Client: How does a binder hold a helical patch that mixes exposed hydrocarbon, positive charge and polar side chains? The target is an ADF-H domain-containing protein from Naegleria, possibly just one domain of it.

Target sequence: MSNIEEALKKLFSHKDDTKSVVFEWDHKNKVAIITHEGVNGLDDVRAHLDASKVMLALFAVKSIDKDDSVETQRTYYVQLPFVGVNVKPLLRRDLNSLRNAITNAVKSGLNVHVTMEITSVEDIKVDELEKRLLNACGSHKPKGFQW

Starting minibinder: HLRPATPAQTREQVRNFGAIRERAEVVLREIRAHGGRLSDADRARYARQFEALKDEEEAEANKYELAPAAIAALYALIDVGPQIENLLTFLPNN

The predicted pose of the binder on its target:
Amino acid sequence: MSNIEEALKKLFSHKDDTKSVVFEWDHKNKVAIITHEGVNGLDDVRAHLDASKVMLALFAVKSIDKDDSVETQRTYYVQLPFVGVNVKPLLRRDLNSLRNAITNAVKSGLNVHVTMEITSVEDIKVDELEKRLLNACGSHKPKGFQW
Amino acid sequence: HLRPATPAQTREQVRNFGAIRERAEVVLREIRAHGGRLSDADRARYARQFEALKDEEEAEANKYELAPAAIAALYALIDVGPQIENLLTFLPNN
């Protein structure tokens, strides 16, 4: 089992504290590598995106449902493919290589609820993410999300 | 450090990226014609063709610092690559 597969299993496990994983592409060696694993979700992602790199961030966010017990909170997963603004034009093709490497690391595939491509940390708008998460929910929509 | 492309060099790069893109689109159409599965032999053949196209793309992109028109042409070419790459990665074997 690769360290990438282990990190993803931790992220998607409700029994593990991992709430974020950030990957970058190593162009020279043609491999994905882990830049960060953490428990702070989106805050970890904001802290570890690098304008000179092609990266992929995944993080967990929990819903807020005032009509149910805390034990019925649902976890949603967001994927942020990232091409930094200082990345040379040709290297933009590395983003798909990175996405495929991460998707292929888990046999069952990734079950993410929102994917939003970004080029800077400032592109991460919580209001936009909430709209997309609500659109991904079925008929039982939460009142909001914990960021 | 690459030198900036002249206008004539930029036009040549745009033409060359366009020609590579057209060839990449042929590869994509051929893969799609297999109806959702690829044999090991076909997968290996298309992978070699795709790698050769990527090598040509890189060689062209490294001739000069790209002007905006050449960057646009390169991005149009790059957009074909993920479609090929995804099929080569995820299509099941026969």
């Amino acid at each position: 089992m690769s360290n990438i597969e282990e990190a993803l299993k931790k992220l998607f496990s409700h029994k593990d504290d991992t709430k974020s994983v950030v990957f970058e592409w190593d162009h020279k060696n043609k491999v994905a590598i882990i830049t960060h694993e953490g428990v702070n979700g989106l805050d970890d992602v904001r802290a570890h995106l690098d304008a000179s790199k092609v990266m992929l961030a995944l993080f967990a966010v929990k819903s807020i449902d005032k009509d149910d017990s805390v034990e019925t909170q649902r976890t949603y997963y967001v994927q942020l493919p990232f091409v930094g603004v200082n990345v040379k034009p040709l290297l933009r093709r590395d983003l798909n290589s990175l996405r495929n490497a991460i998707t292929n690391a888990v046999k069952s595939g990734l079950n993410v609820h929102v994917t939003m491509e970004i080029t800077s940390v400032e592109d991460i708008k919580v209001d936009e993410l909430e709209k997309r998460l609500l659109n991904a929910c079925g008929s039982h929509k939460p009142k909001g999300f914990q960021w | 450090h690459l030198r900036p492309a002249t206008p004539a060099q930029t036009r040549e790069q745009v033409r060359n990226f366009g020609a590579i893109r057209e060839r990449a689109e042929v590869v994509l159409r051929e893969i799609r014609a297999h109806g959702g599965r690829l044999s090991d032999a076909d997968r290996a053949r298309y992978a070699r063709q795709f790698e050769a196209l990527k090598d040509e793309e890189e060689a062209e992109a490294n001739k000069y610092e790209l002007a905006p028109a050449a960057i646009a042409a390169l991005y149009a070419l790059i957009d074909v690559g993920p479609q090929i790459e995804n099929l080569l990665t995820f299509l099941p074997n026969n």

Consultant: It has to cover the greasy groups while giving polar ones partners to replace the water they lose. Every structure and outcome here is computed, with no measured affinity behind it.

The target offers nonpolar P89 and L90, charged R92 and R93, then polar N96, S97, N100 and T103. From the binder's second helix, E57 and E58 form salt bridges with R93, K54 makes a backbone hydrogen bond to it, and A61 touches L90. From its third helix, I71, L74, Y75 and I78 cover the nonpolar end, while P82, E85, N86 and F90 meet the polar stretch.

Client: What is the net effect of editing the binder with E57M and I71R?

Consultant: A predicted gain in binding, so both edits enter the running best. M57 gives up glutamate's salt bridge and its L90 contact, but still lies against target R93. R71 keeps isoleucine's contact with target P89 and reaches the backbone of V87 with a hydrogen bond.

The pose shifts, bringing binder I78 against R92 and D79 into a salt bridge with it. K54 loses its bond to R93, and E85 and N86 lose theirs to N96. Arginine's long reach may help, but the edits share the credit.

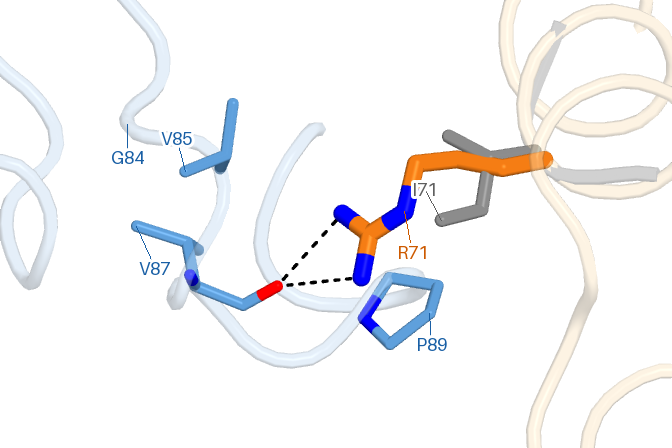
I71R near target V87 and P89, with the old binder laid onto the new pose, the old side chain gray, the new one orange and target residues blue. These views use one predicted model apiece and draw its polar contacts as dashes; a bond that most other predictions lack is treated as absent in the text.

Client: Is binding gained or reduced with Y75W and P82S?

Consultant: Sharply reduced, in the prediction. In the running best, binder Y75 rests against target P89 and R92, and P82 against N96. The variant cannot be placed reliably, so its contacts are unknown. Tryptophan may be too bulky, or serine may cover N96 less well.

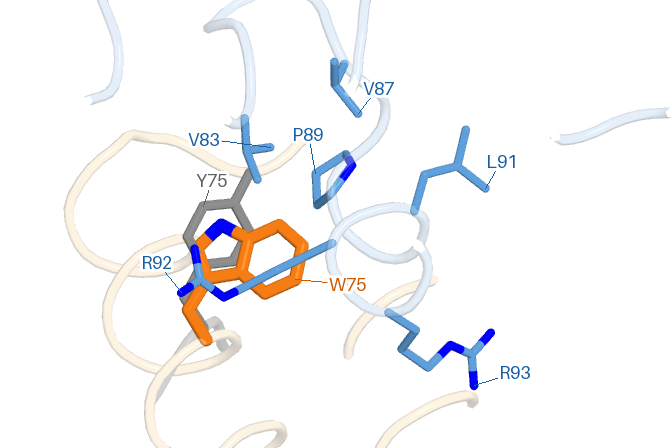
Y75W overlaid on the earlier pose, near target P89, R92 and R93.

Client: Do R71E and Y75F favour binding or disfavour it?

Consultant: They are predicted to disfavour it strongly, leaving no trustworthy pose. Glutamate at binder position 71 cannot donate arginine's hydrogen bond to the target's V87 backbone. Phenylalanine keeps a ring for P89 and R92 but lacks tyrosine's hydroxyl. Either change could be responsible.

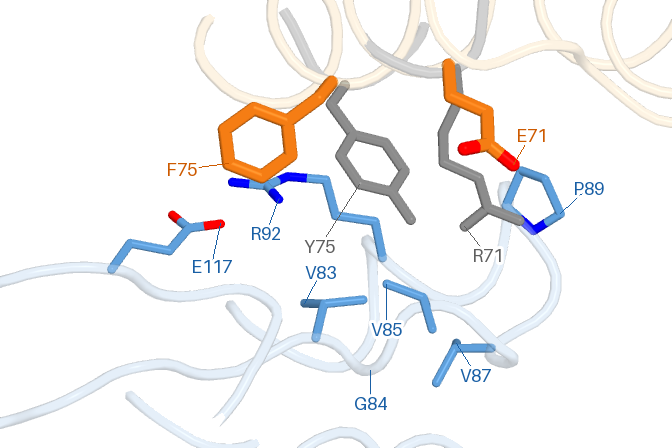
R71E and Y75F overlaid on the earlier pose, near target V87, P89 and R92.

Client: What do L74F and I78V do overall?

Consultant: They bring a large predicted loss, with the binder's placement uncertain. Its L74 covers target P89 and L90, and its I78 touches L90, R92 and R93. Both replacements remain hydrophobic, so shape is the likelier problem: a rigid ring may crowd the patch, or the shorter valine may leave a gap.

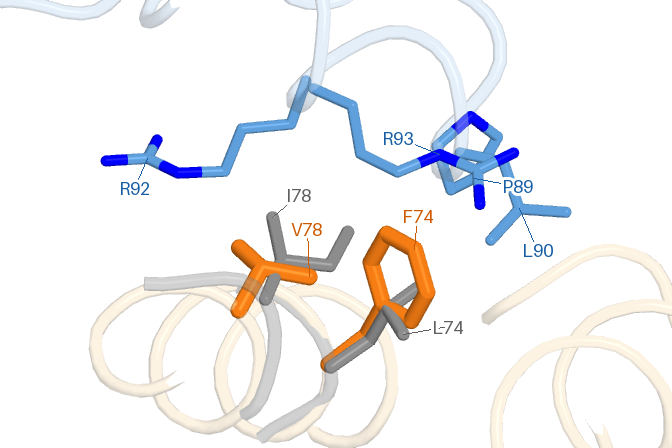
L74F and I78V overlaid on the earlier pose, near target P89, L90, R92 and R93.

Client: Do L66T and Y75W raise binding or lower it?

Consultant: They lower predicted binding greatly, and no dependable pose emerges. L66, in a binder loop, shares target P89 with Y75 in the running best. Smaller, more polar threonine would offer that proline ring less hydrocarbon, while tryptophan would demand more room.

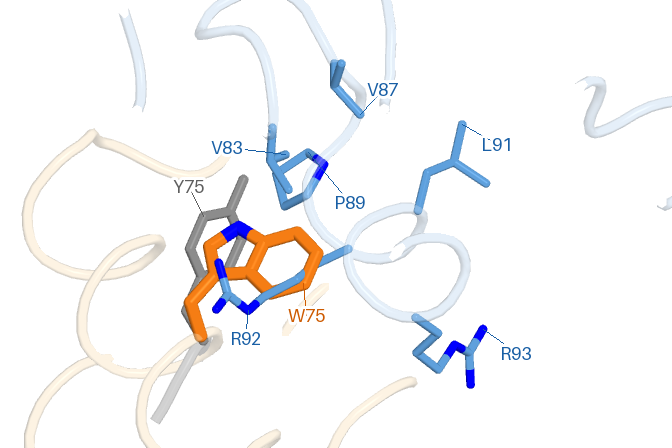
Y75W overlaid on the earlier pose, beside target V87, P89 and R92.

Client: Do M57W and D79K help or hurt?

Consultant: They hurt badly in the model, which cannot settle on a pose. Binder M57 lies along target R93, where a stiff indole may fit less easily than a flexible chain. D79 pairs with target R92, so lysine would presumably turn attraction into repulsion.

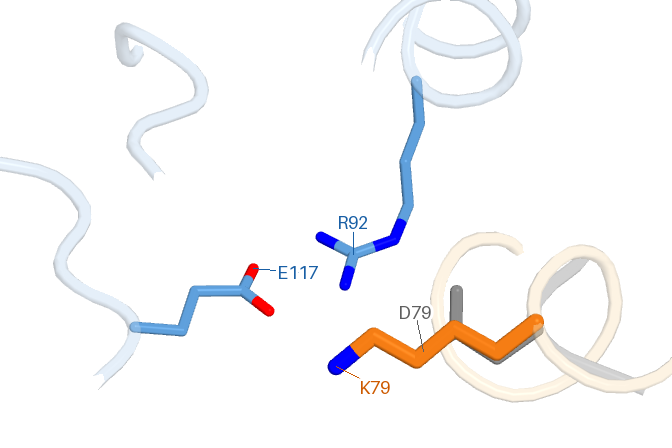
D79K overlaid on the earlier pose, near target R92 and E117.

Client: What is the net result of E58Q with Y75W?

Consultant: A large computed loss, without a credible pose. Binder E58 touches target L90 and forms a salt bridge with R93; glutamine keeps the shape but removes the charge. Y75W has now fared badly with three different partners, which casts suspicion on tryptophan beside P89 and R92, though no round isolates it.

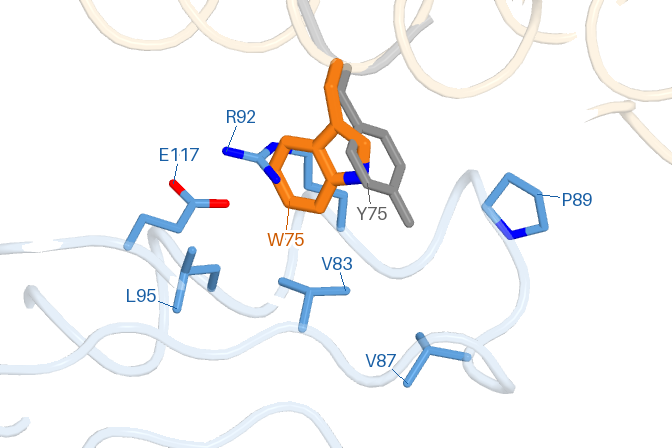
Y75W overlaid on the earlier pose, near target P89, R92 and L95.

Client: Is binding gained or reduced with L66I and L74E?

Consultant: Greatly reduced, by prediction, and the pose is unresolved. Binder L74 covers target P89 and L90, neither of which can pair with a carboxylate, so burying glutamate there is probably costly. Isoleucine at 66 branches nearer the backbone than leucine and may also meet P89 differently.

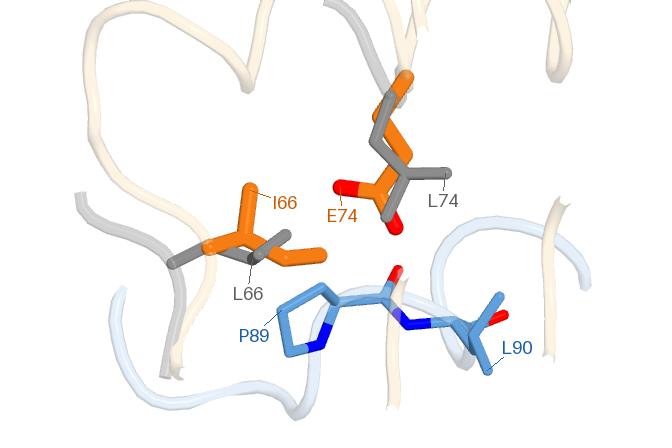
L66I and L74E overlaid on the earlier pose, near target P89 and L90.

Client: Does the pair E58A and I78V favour binding?

Consultant: The model strongly disfavours it and finds no reliable arrangement. Both binder residues contact target L90 and R93, and both edits shorten them, with alanine also removing a salt bridge. Together they may leave that surface poorly covered.

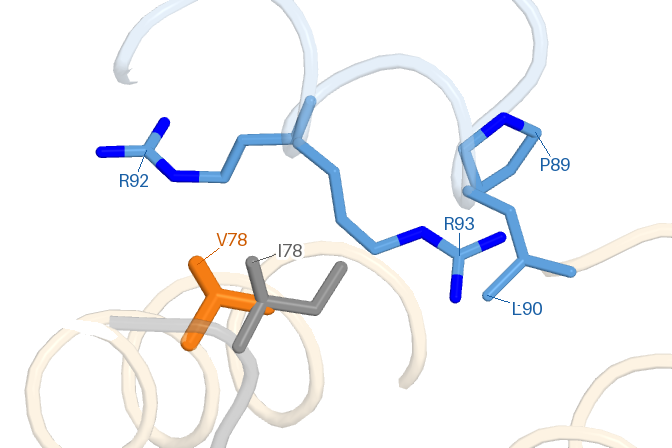
I78V overlaid on the earlier pose, near target L90, R92 and R93.

Client: What is the net effect of R71A and D79E?

Consultant: A steep predicted loss, with no convincing pose. Alanine at binder 71 has no side-chain donor for target V87 and little bulk for P89. Glutamate at 79 preserves the charge that pairs with R92, but its extra carbon could misplace the salt bridge.

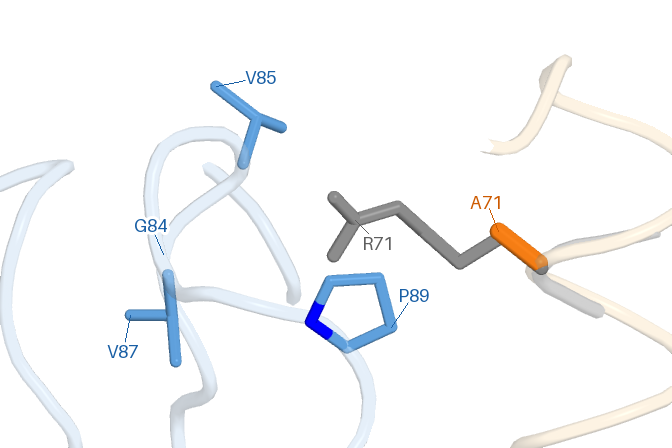
R71A overlaid on the earlier pose, near target V87 and P89.

Client: Does binding rise or fall with R71E and D79S?

Consultant: It is expected to fall a long way, and the placement is again uncertain. The binder gives up both its donor to target V87 and its charged partner for R92. Those links appear together in the first round and may support that pose, although neither is tested alone.

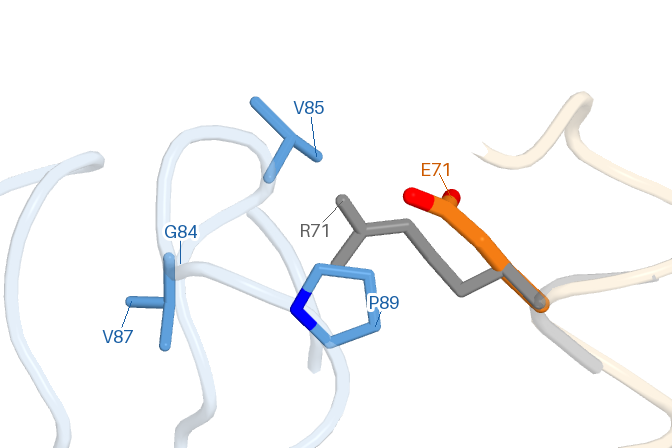
R71E overlaid on the earlier pose, near target G84, V87 and P89.

Client: Are A61V and L66F favourable or unfavourable?

Consultant: Very unfavourable in the prediction, which yields no secure pose. Binder A61 sits against target L90, and L66 against P89. Both edits add bulk where contact already exists, so crowding is plausible.

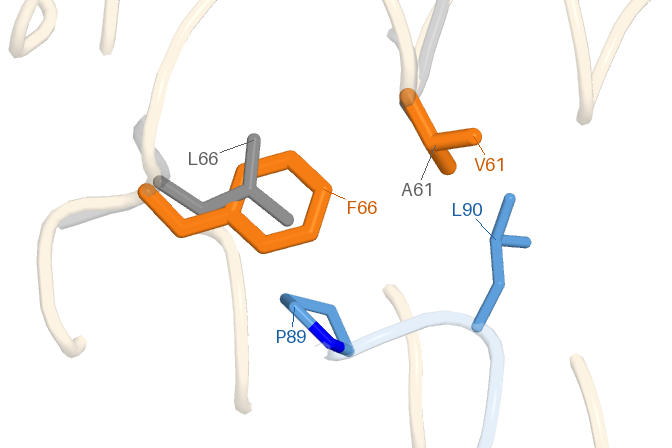
A61V and L66F overlaid on the earlier pose, near target P89 and L90.

Client: What is the net effect of R3P and P82N?

Consultant: A predicted gain, and both edits join the running best. Binder position 3, in a loop, makes no lasting target contact either way. N82 keeps proline's contact with target N96 and adds a backbone hydrogen bond to it. Replacing proline frees a backbone NH and may relax the helix, though R3P could contribute too.

The pose shifts. Binder K54 regains its bond to R93, M57 its contact with L90, and E85 its bond to N96. The E58 salt bridge, R71's bond to V87 and I78's contact with R92 disappear, so those are evidently dispensable in this pose.

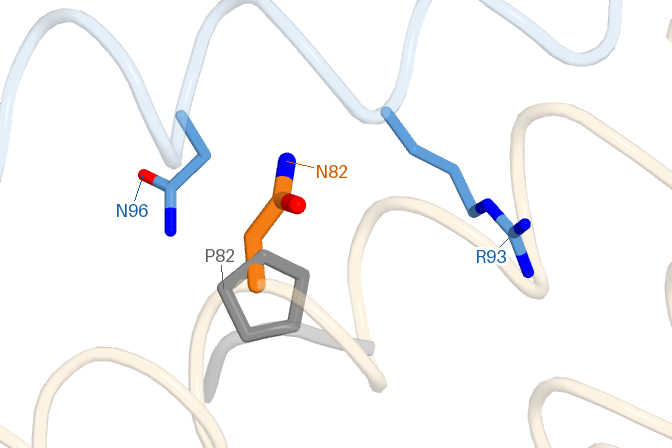
P82N beside target R93 and N96.

Client: Is binding gained or reduced with A47R and L87M?

Consultant: Reduced, by prediction. These binder positions, in the second and third helices, have no steady target contact before or after. Elsewhere E58 recovers its salt bridge with target R93, while K54 loses its bond to R93, and N82 and E85 lose theirs to N96. The effect seems indirect, and the contacts do not reveal its cause.

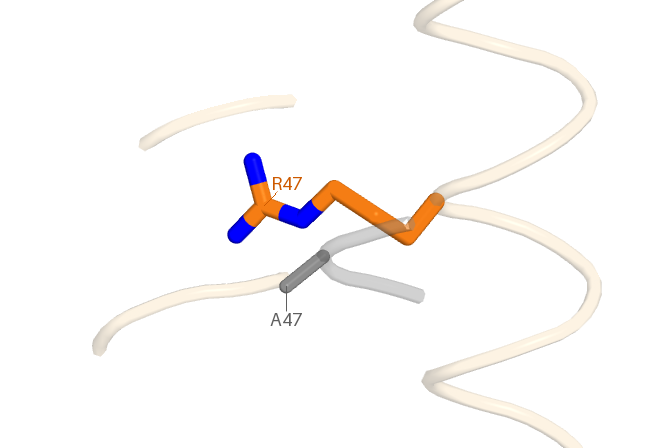
A47R, with no target residue near enough to be drawn.

Client: Do K54D and E85D favour binding or disfavour it?

Consultant: The model disfavours them. Binder D54 trades the backbone bond to target R93 for a salt bridge, and E58 forms one too. But where E85 hydrogen-bonds to N96 and S97, D85 only grazes them and N100, and N82's bond also goes. Aspartate is probably too short at 85, and the added charge pairing does not make up the loss.

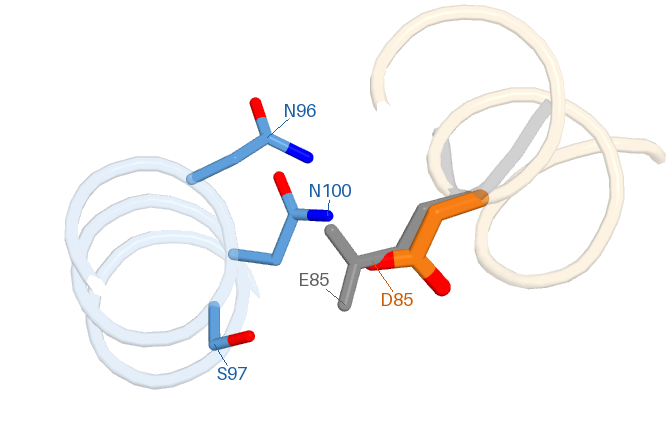
E85D near target N96, S97 and N100.

Client: What do N16D and E85D do on balance?

Consultant: They give a net loss in predicted binding. Binder position 16, in the first helix, has no regular target contact in either form. D85 again loses glutamate's hydrogen bonds, merely brushing N96 and N100. K54 and N82 lose their backbone bonds as E58 regains its salt bridge. The repeat with a different partner strengthens the inference that length matters at 85.

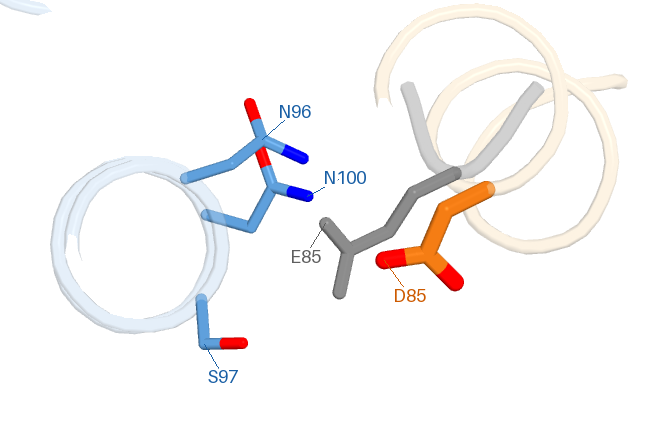
E85D beside target N96, S97 and N100.

Client: Is binding gained or reduced with L28A and A67G?

Consultant: Neither; predicted binding is about the same, and the running best stays. Binder positions 28, in the first helix, and 67, in a loop, make no persistent target contact before or after. N82's bond to N96 goes and E58's salt bridge with R93 returns even here, so that exchange alone is unlikely to explain the preceding losses.

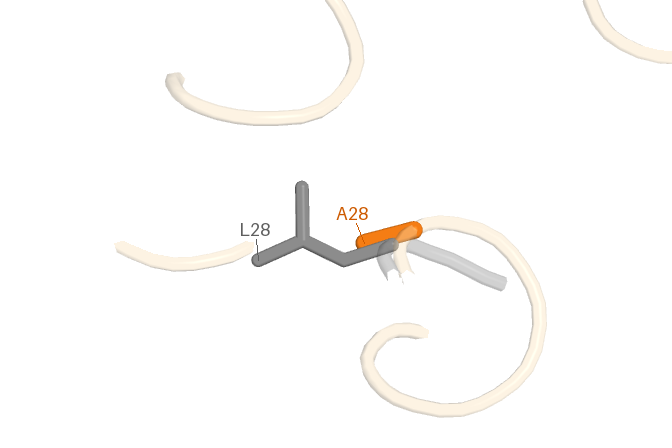
L28A, with no target residue within drawing range.

Client: Which design is best overall?

Consultant: The one carrying R3P, E57M, I71R and P82N. Its predicted binding is far better than the start's, and its interface is modelled with confidence.

Final sequence: HLPPATPAQTREQVRNFGAIRERAEVVLREIRAHGGRLSDADRARYARQFEALKDEMEAEANKYELAPAARAALYALIDVGNQIENLLTFLPNN

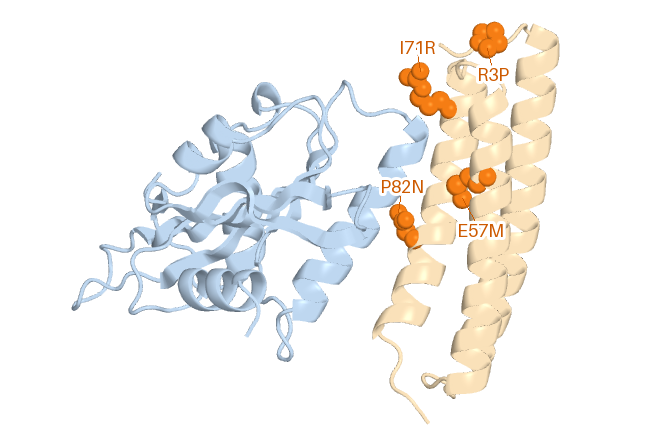
The whole final complex, with the target pale blue, the binder pale orange and side chains that differ from the start as orange spheres.

Client: So what does this target want from a binder?

Consultant: The predictions favour closely fitted, largely nonpolar side chains around target P89 and L90: small A61, aliphatic L66 and L74, and aromatic Y75, which also meets R92. Target R93 is flanked by binder M57 and I78, with a backbone bond from K54, while E58 touches L90. Arginine at 71 belongs to the best design, though its V87 bond does not persist.

Along the polar stretch, they favour hydrogen-bonding residues with enough reach: binder N82 at N96, E85 at N96 and S97, and N86 at N96 and N100. Beyond these, the ring of F90 lies against target N100, T103 and N104.

They weigh against extra bulk or buried charge around P89 and L90, trimming I78, shortening E85, and counting on more salt bridges to R93. Since every edit comes paired with another, those cautions are firmer for the combinations than for any single residue.